# Designing a minibinder for an eRF1 domain-containing protein

The target is an eRF1 domain-containing protein from Haladaptatus pallidirubidus.

Target sequence: MRTRLLGTYSVEYATVQGLHQLVEKADEQLLDAEQREGRKRLDEFYSRLRDGDLVAYSIEEVEQAIRFGAVDTVLIASTVPRNQRKDLETSVEQQGGDDYVIASDTERGSQFVNAFSGVGALLRFPVK

Starting binder sequence: PSEAELAALILAIAAEIIRMVREYQEFLASGRKRNPAGETPSQMRRRIRRFMADGLDLVERLQ

Predicted starting complex, target first:
Amino acid sequence: MRTRLLGTYSVEYATVQGLHQLVEKADEQLLDAEQREGRKRLDEFYSRLRDGDLVAYSIEEVEQAIRFGAVDTVLIASTVPRNQRKDLETSVEQQGGDDYVIASDTERGSQFVNAFSGVGALLRFPVK
Amino acid sequence: PSEAELAALILAIAAEIIRMVREYQEFLASGRKRNPAGETPSQMRRRIRRFMADGLDLVERLQ
Repeated sequence: MRTRLLGTYSVEYATVQGLHQLVEKADEQLLDAEQREGRKRLDEFYSRLRDGDLVAYSIEEVEQAIRFGAVDTVLIASTVPRNQRKDLETSVEQQGGDDYVIASDTERGSQFVNAFSGVGALLRFPVK
Repeated sequence: PSEAELAALILAIAAEIIRMVREYQEFLASGRKRNPAGETPSQMRRRIRRFMADGLDLVERLQ
């Protein structure tokens, strides 16, 4: 498999504008990597949903699980409003959990948006 | 600073960004919850973005 390098930063780009371009590309690569790992987590989410175990969905269930400290990982679709997304990410991170953005323009991601309003969680323990 | 000094600073910042992004990608691929510094992926992303914003701010002030 070929590795796509971020790019060799050339002398002609050793300018402020060149650095802006590099930062833009770096942001894209951070997002792409996050979304690739998010697809794996989404597969786990659906697996747990099928088994009825250690999963929460909808914003209300996820917020309740956060209040109990039960969230290991929150999954948030890219179409969820930015302020709401940031609030969830902050709350989960303060408890040592993690978050992943789910690309909503894929088949699995669009299903996640349509079925769960784009918010779900993998739990450390059950909340009931 | 001279044009050469600013260019050297920009290249140093760029090299660090490239290194940090590669480390982030490797960290995610590892499946680990925390990197050697004890950060989650989201904490590491935020740190990298902060470094990029600070780097841009610095070079813009110096140009």

All structures and binding effects described here are computed predictions, not measurements.

## The binder's second helix and connecting loop

Can I order the S42L/L56D mutant without worrying about losing binding?

No, predicted binding drops, so the starting design remains the template for further substitutions. Binder Leu56 rests against target Leu19, His20 and Val23, which Asp56 hardly reaches. Binder Ser42 hydrogen bonds to target Asp98 and Asp99, whereas Leu42 leans on target Glu93 instead. Either the charge beside a greasy patch or the missing hydrogen bonds could be responsible.

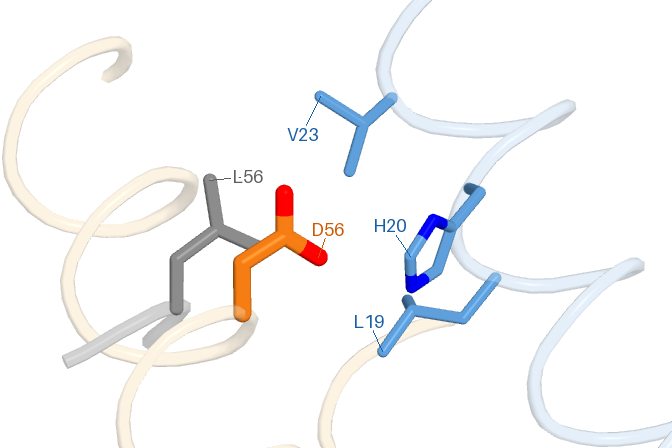
L56D beside target Leu19, His20 and Val23, with the old side chain gray, the new one orange and target residues blue. These views use one predicted model apiece and draw its polar contacts as dashes; the description keeps to bonds found in a majority of the models.

Does the R22E/T40Q mutant gain or lose affinity compared with the template?

It gains predicted affinity and becomes the template. In the binder's loop, Thr40 only grazes target Gly96, Gly97 and Asp98, while the longer Gln40 hydrogen bonds to the first one's backbone and lies against the other two. Binder Arg46 adds a salt bridge to target Glu89. Binder position 22 makes little contact either way, so Gln40 is the likelier contributor.

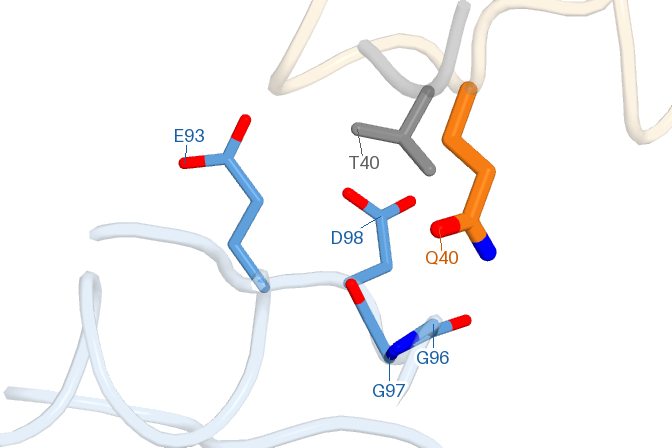
T40Q with target Glu93, Gly96, Gly97 and Asp98.

Does E22D/R49Y strengthen the binder's hold on the target?

No, modelled binding stays roughly where it was, and the template is kept. Binder Arg49 forms a salt bridge with target Asp27 and lies along target Leu30. Tyr49 touches both and substitutes a hydrogen bond for the bridge, apparently an adequate exchange here. Binder Asp22 has no lasting contact, and binder Ser42 loses its bonds to target Asp98.

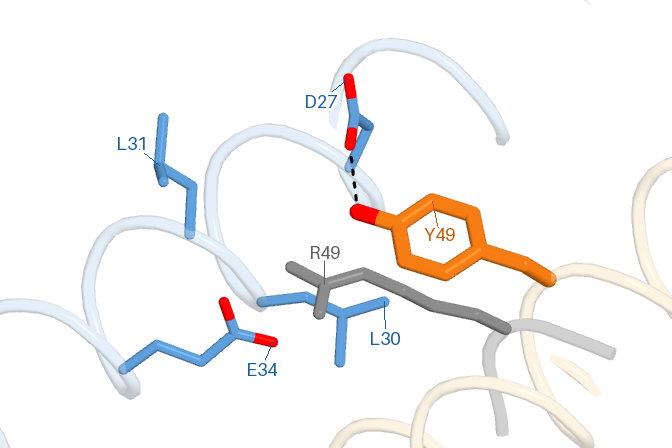
R49Y with target Asp27, Leu30, Leu31 and Glu34.

## The hydrophobic face around target Leu19

Does A14Y/G55L make the binder less effective?

No, it is predicted to be about equally effective, and the template stands. Binder Ala14 touches target Tyr9, while Tyr14 spreads across target Val11, Ala14, Gly18, Leu19 and Leu22 and hydrogen bonds to the target backbone. Binder Leu55, like the glycine, only brushes target Leu19. Binder residues 40 and 42 lose contacts with target Asp98, which may offset the extra packing.

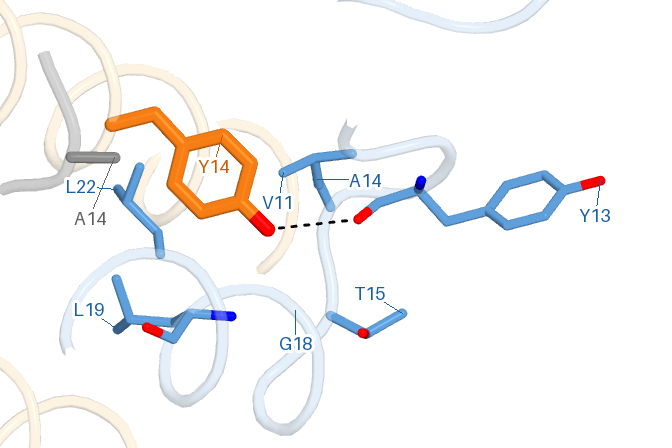
A14Y among target Val11, Tyr13, Ala14, Gly18, Leu19 and Leu22.

How does I17S/L56Y look for binding?

Poor: computed binding deteriorates, and the mutant is dropped. Binder Ile17 sits against target Leu22, a contact the small, polar Ser17 loses. Binder Tyr56 keeps target His20 but gives up target Leu19 and Val23, and binder Glu60 no longer hydrogen bonds to that histidine. Both substitutions thin the hydrophobic packing, which probably explains the decline.

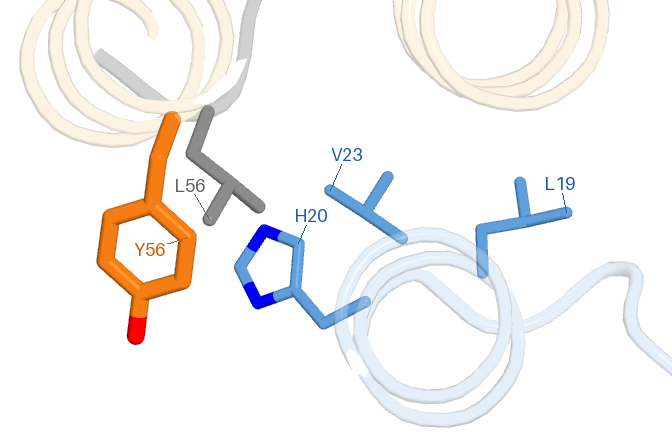
L56Y beside target Leu19, His20 and Val23.

Does the I17K/I18V mutant enhance binding?

No, it greatly reduces predicted binding and is set aside. Binder Ile17 and Ile18 both cover target Leu22, and Ile18 also reaches target Leu6. Lys17 shifts to target Ala26, and the shorter Val18 finds no consistent partner. Uncovering Leu22 while bringing a charge onto this nonpolar face is a plausible cause.

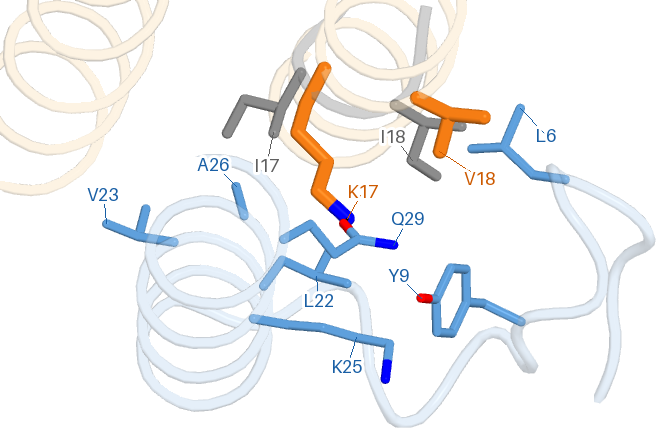
I17K and I18V near target Leu6, Leu22, Val23 and Ala26.

Can I order M52W/L56Q and expect to keep binding?

No, binding likely drops, so the template is unchanged. Binder Met52 touches target Val23 and Asp27, and Trp52 extends this to target Ala26 and Leu30. Binder Gln56 keeps the leucine's partners and adds a hydrogen bond to target His20. These gains do not explain the result, though binder Arg45 loses its salt bridge to target Asp99, and burying a polar amide may be costly.

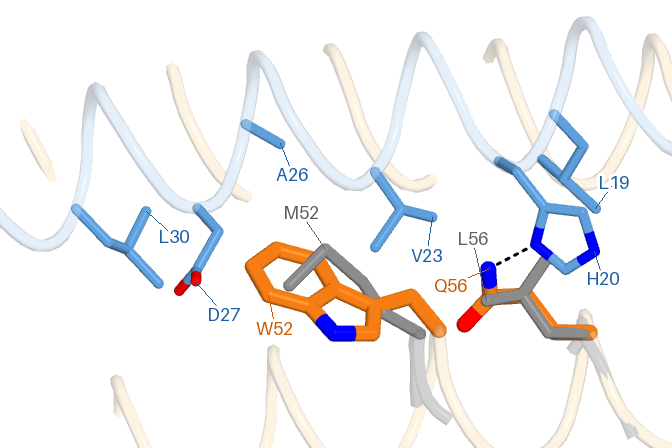
M52W and L56Q with target Leu19, His20, Val23, Ala26, Asp27 and Leu30.

Is affinity gained or lost with I10T/Q25L?

It is predicted to be gained, and this mutant becomes the template. Binder Thr10 keeps the isoleucine's contacts with target Ala14 and Thr15 but trades target Val16 for Leu19. Binder Leu25 stays peripheral, as the glutamine was. Binder Ile18 picks up target Leu5, while binder Gln40 loses its bond to target Gly96. Such small shifts offer no clear explanation.

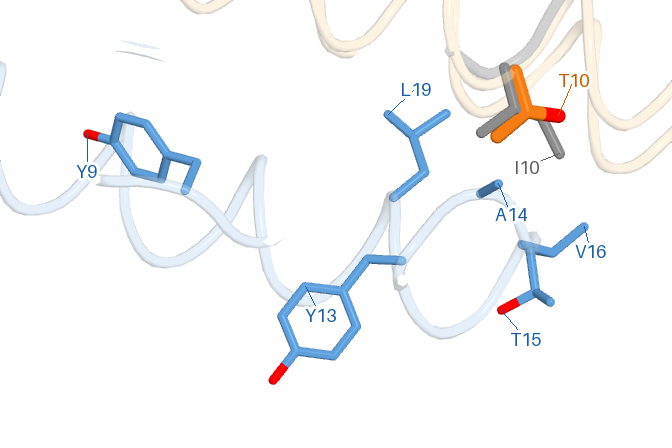
I10T near target Ala14, Thr15, Val16 and Leu19.

## The target's acidic surface

Does Q40R/S42G strengthen the binder's grip?

Yes, it strengthens modelled binding, and both substitutions enter the template. Binder Arg40 keeps the glutamine's packing on target Gly97 and Asp98, adds a salt bridge to target Asp72, and hydrogen bonds to the backbones of target Asp72 and Gly96. Binder Gly42 loses the serine's side-chain bond to target Asp98 but retains the backbone one. A positive charge plausibly suits this acidic area despite nearby target Arg124, though neither substitution is tested alone.

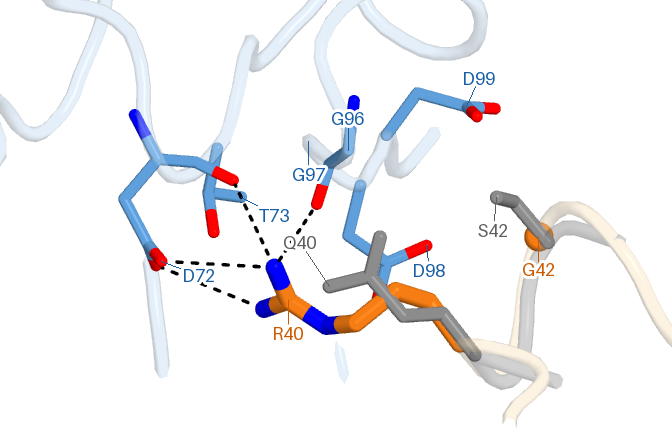
Q40R and S42G with target Asp72, Gly96, Gly97, Asp98 and Asp99.

Does R46H/R49Y leave the binder less effective?

Yes, far less effective in the prediction, and it is not kept. Binder Arg46 forms salt bridges with target Glu89, Glu93 and Asp99, whereas the shorter, mostly neutral His46 only hydrogen bonds to Glu93. Binder Tyr49 again replaces the bridge to target Asp27 with a hydrogen bond. Since an earlier template tolerates Tyr49, suspicion falls mainly on losing Arg46.

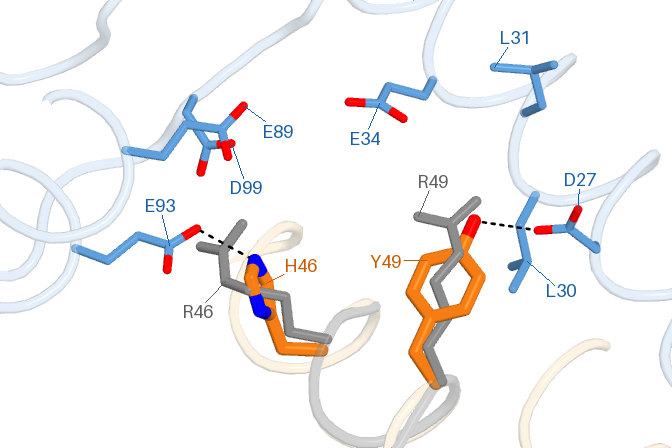
R49Y and R46H with target Asp27, Leu30, Glu89, Glu93 and Asp99.

What is the binding outlook for G42K/M52N?

Very poor: predicted binding falls steeply, and the template stays. Binder Lys42 gains salt bridges to target Glu89 and Asp99 but loses the glycine's backbone bond to target Asp98, and binder Arg34, Arg40 and Pro41 shed contacts too. Binder Asn52 keeps target Val23 but not the methionine's contact with target Ala26. The lysine may unseat the loop, and asparagine may be too polar for its site.

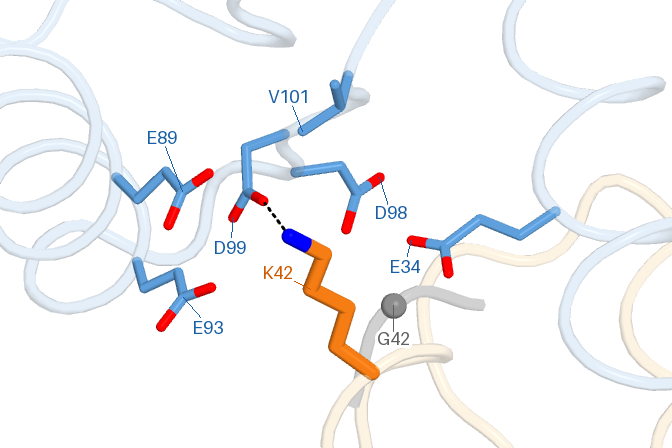
G42K near target Glu89, Glu93, Asp98 and Asp99.

## The first helix and the arginines of the second

Does the E22Y/L28M mutant improve binding?

No, computed binding is essentially unaltered, and neither substitution is adopted. Binder Tyr22 reaches target Arg2 and Leu6, where the glutamate has no stable partner. Binder Met28 keeps the leucine's contact with target Glu37 but loses target Ala33. These outlying contacts may matter little, or may cancel.

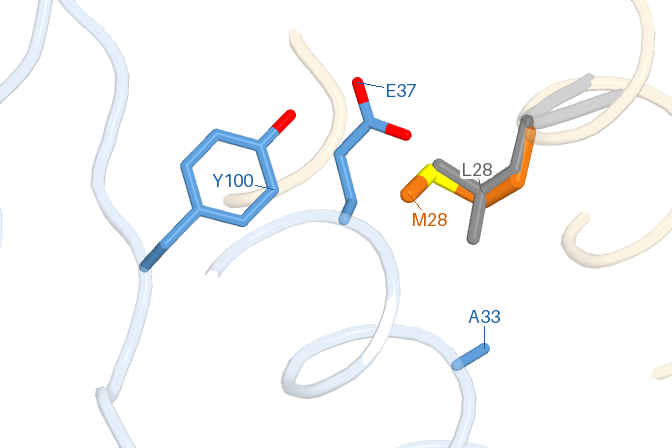
L28M near target Ala33, Glu37 and Tyr100.

Can I order R45H/R49T without risking binding?

No, binding is expected to drop sharply, so the template is retained. Binder Arg45 forms salt bridges with target Glu34 and Asp99, while His45 only hydrogen bonds to Glu34 and touches target Leu30. Binder Thr49 loses the arginine's hold on target Asp27 and scarcely meets Leu30. The short replacements probably lack the reach and charge this acidic stretch favors.

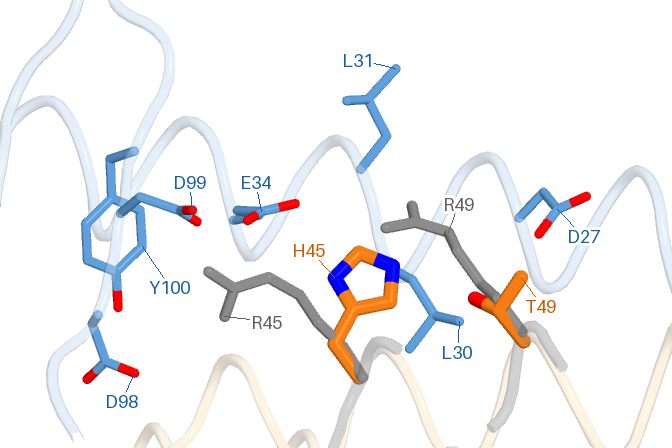
R45H and R49T with target Asp27, Leu30, Glu34 and Asp99.

Does the A7R/L11I mutant gain or lose affinity?

Neither: predicted affinity is about the same, and the template carries on. Binder Arg7 rests on target Ala14, which the alanine only skims. Binder Ile11 keeps the leucine's contact with that residue and adds target Val11. Meanwhile, binder Ala14 and Ile18 lose target Tyr13, so packing seems redistributed more than improved.

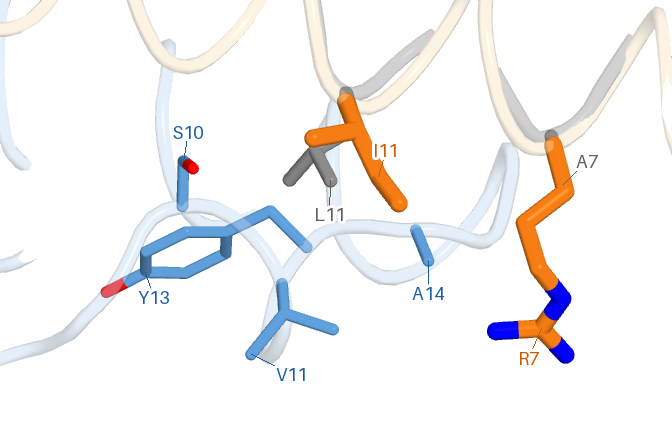
L11I and A7R beside target Ser10, Val11, Tyr13 and Ala14.

## The turn into the second helix

Does P41R/R49Y tighten the binder's hold?

No, modelled binding gets much weaker, and the mutant is discarded. Binder Pro41 sits against target Asp98. Arg41 instead forms a salt bridge with target Glu34 and hydrogen bonds to target Asp99 and Tyr100, while binder Arg34 and Arg40 lose bonds to the target backbone. Binder Tyr49 again gives up the bridge to target Asp27. Given the earlier tolerance of Tyr49, losing the rigid proline is the likelier cause.

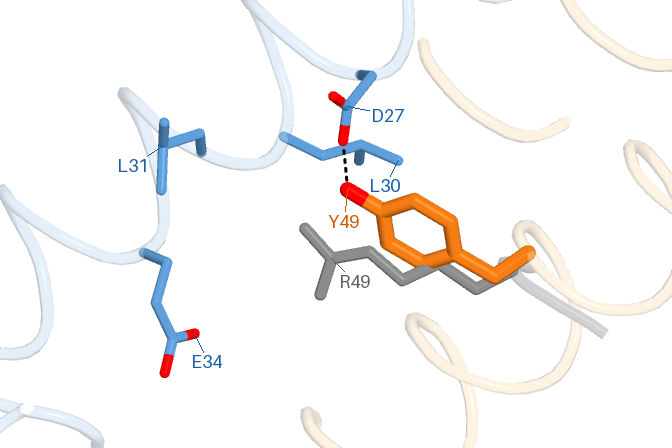
R49Y beside target Asp27, Leu30, Leu31 and Glu34.

Does I13F/P41I render the binder less effective?

Yes, it is predicted to be much less effective and is not carried forward. Binder Phe13 contacts target Leu19 as the isoleucine does. Binder Ile41 makes only glancing contact with target Asp98, and binder Arg40 and Gly42 lose backbone hydrogen bonds to target Asp72 and Asp98, respectively. Both replacements of Pro41 disturb its neighbors, suggesting that proline shapes this turn, although Phe13 may contribute.

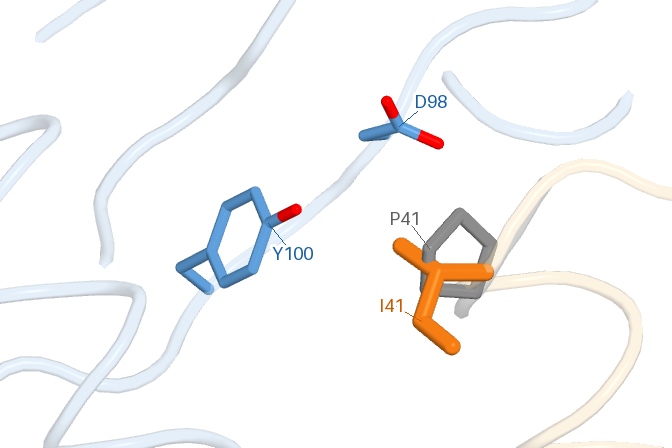
P41I beside target Asp98 and Tyr100.

How does T10Y/R40T look for binding?

Unremarkable, with predicted binding about unchanged, so the template stays. Binder Tyr10 keeps target Ala14 and Thr15 and swaps target Leu19 for Val16. Binder Thr40 gives up the arginine's bonds to target Asp72 and Gly96 but hydrogen bonds to target Asp98, and binder Gln43 gains a hydrogen bond to target Glu93. These bonds, and relief from repulsion by target Arg124, may compensate, so Arg40 appears replaceable.

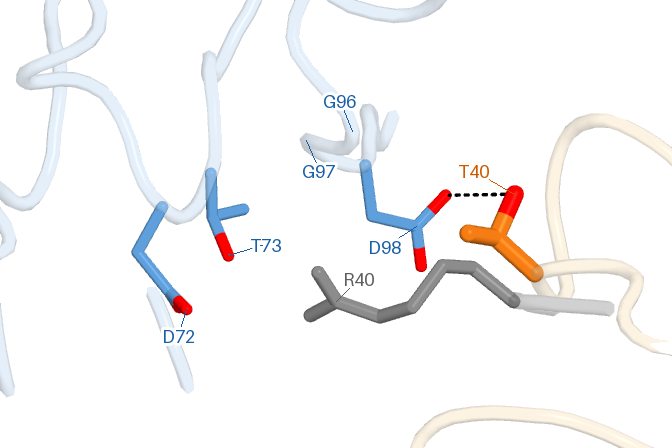
R40T with target Asp72, Gly96, Gly97 and Asp98.

## What the target wants from a binder

The best design overall carries I10T, R22E, Q25L, T40R and S42G. Its predicted binding is far better than the starting design's, and its interface is modelled with confidence.

Final binder sequence: PSEAELAALTLAIAAEIIRMVEEYLEFLASGRKRNPAGERPGQMRRRIRRFMADGLDLVERLQ

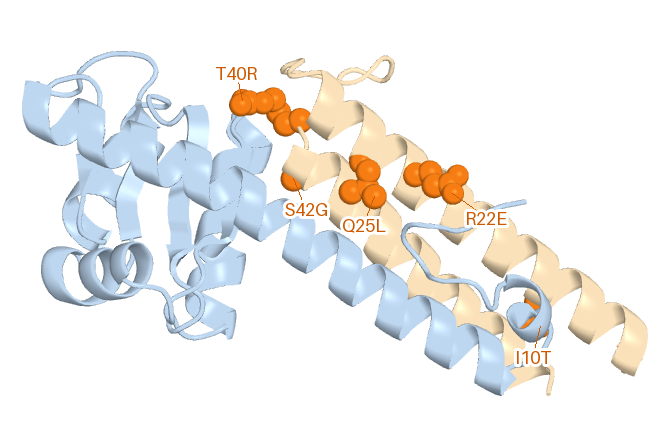
The final complex, with the target pale blue, the binder pale orange and side chains that differ from the start shown as orange spheres.

The predictions favor aliphatic side chains over the target's hydrophobic face: binder Ile17 and Ile18 on target Leu22, binder Met52 on target Val23 and Ala26, and binder Leu56 on target Leu19, His20 and Val23. Mutants that put polar or bulky aromatic residues at binder positions 17, 52 or 56 all fare worse.

On the acidic side, they favor long, positive side chains: binder Arg45 for target Glu34 and Asp99, and binder Arg46 for target Glu89, Glu93 and Asp99. Binder Arg49 suits target Asp27 and Leu30, although tyrosine is tolerated there in one mutant. Beside target Asp98, they favor binder Pro41 followed by a small residue such as Gly42, with arginine or threonine at position 40. Binder positions 7, 10, 11, 22 and 28 appear more forgiving.

Because substitutions come in pairs, each preference is an inference. The predictions argue against shortening the second helix's arginines, replacing its proline or enlarging binder residue 42, even when the replacement brings new contacts.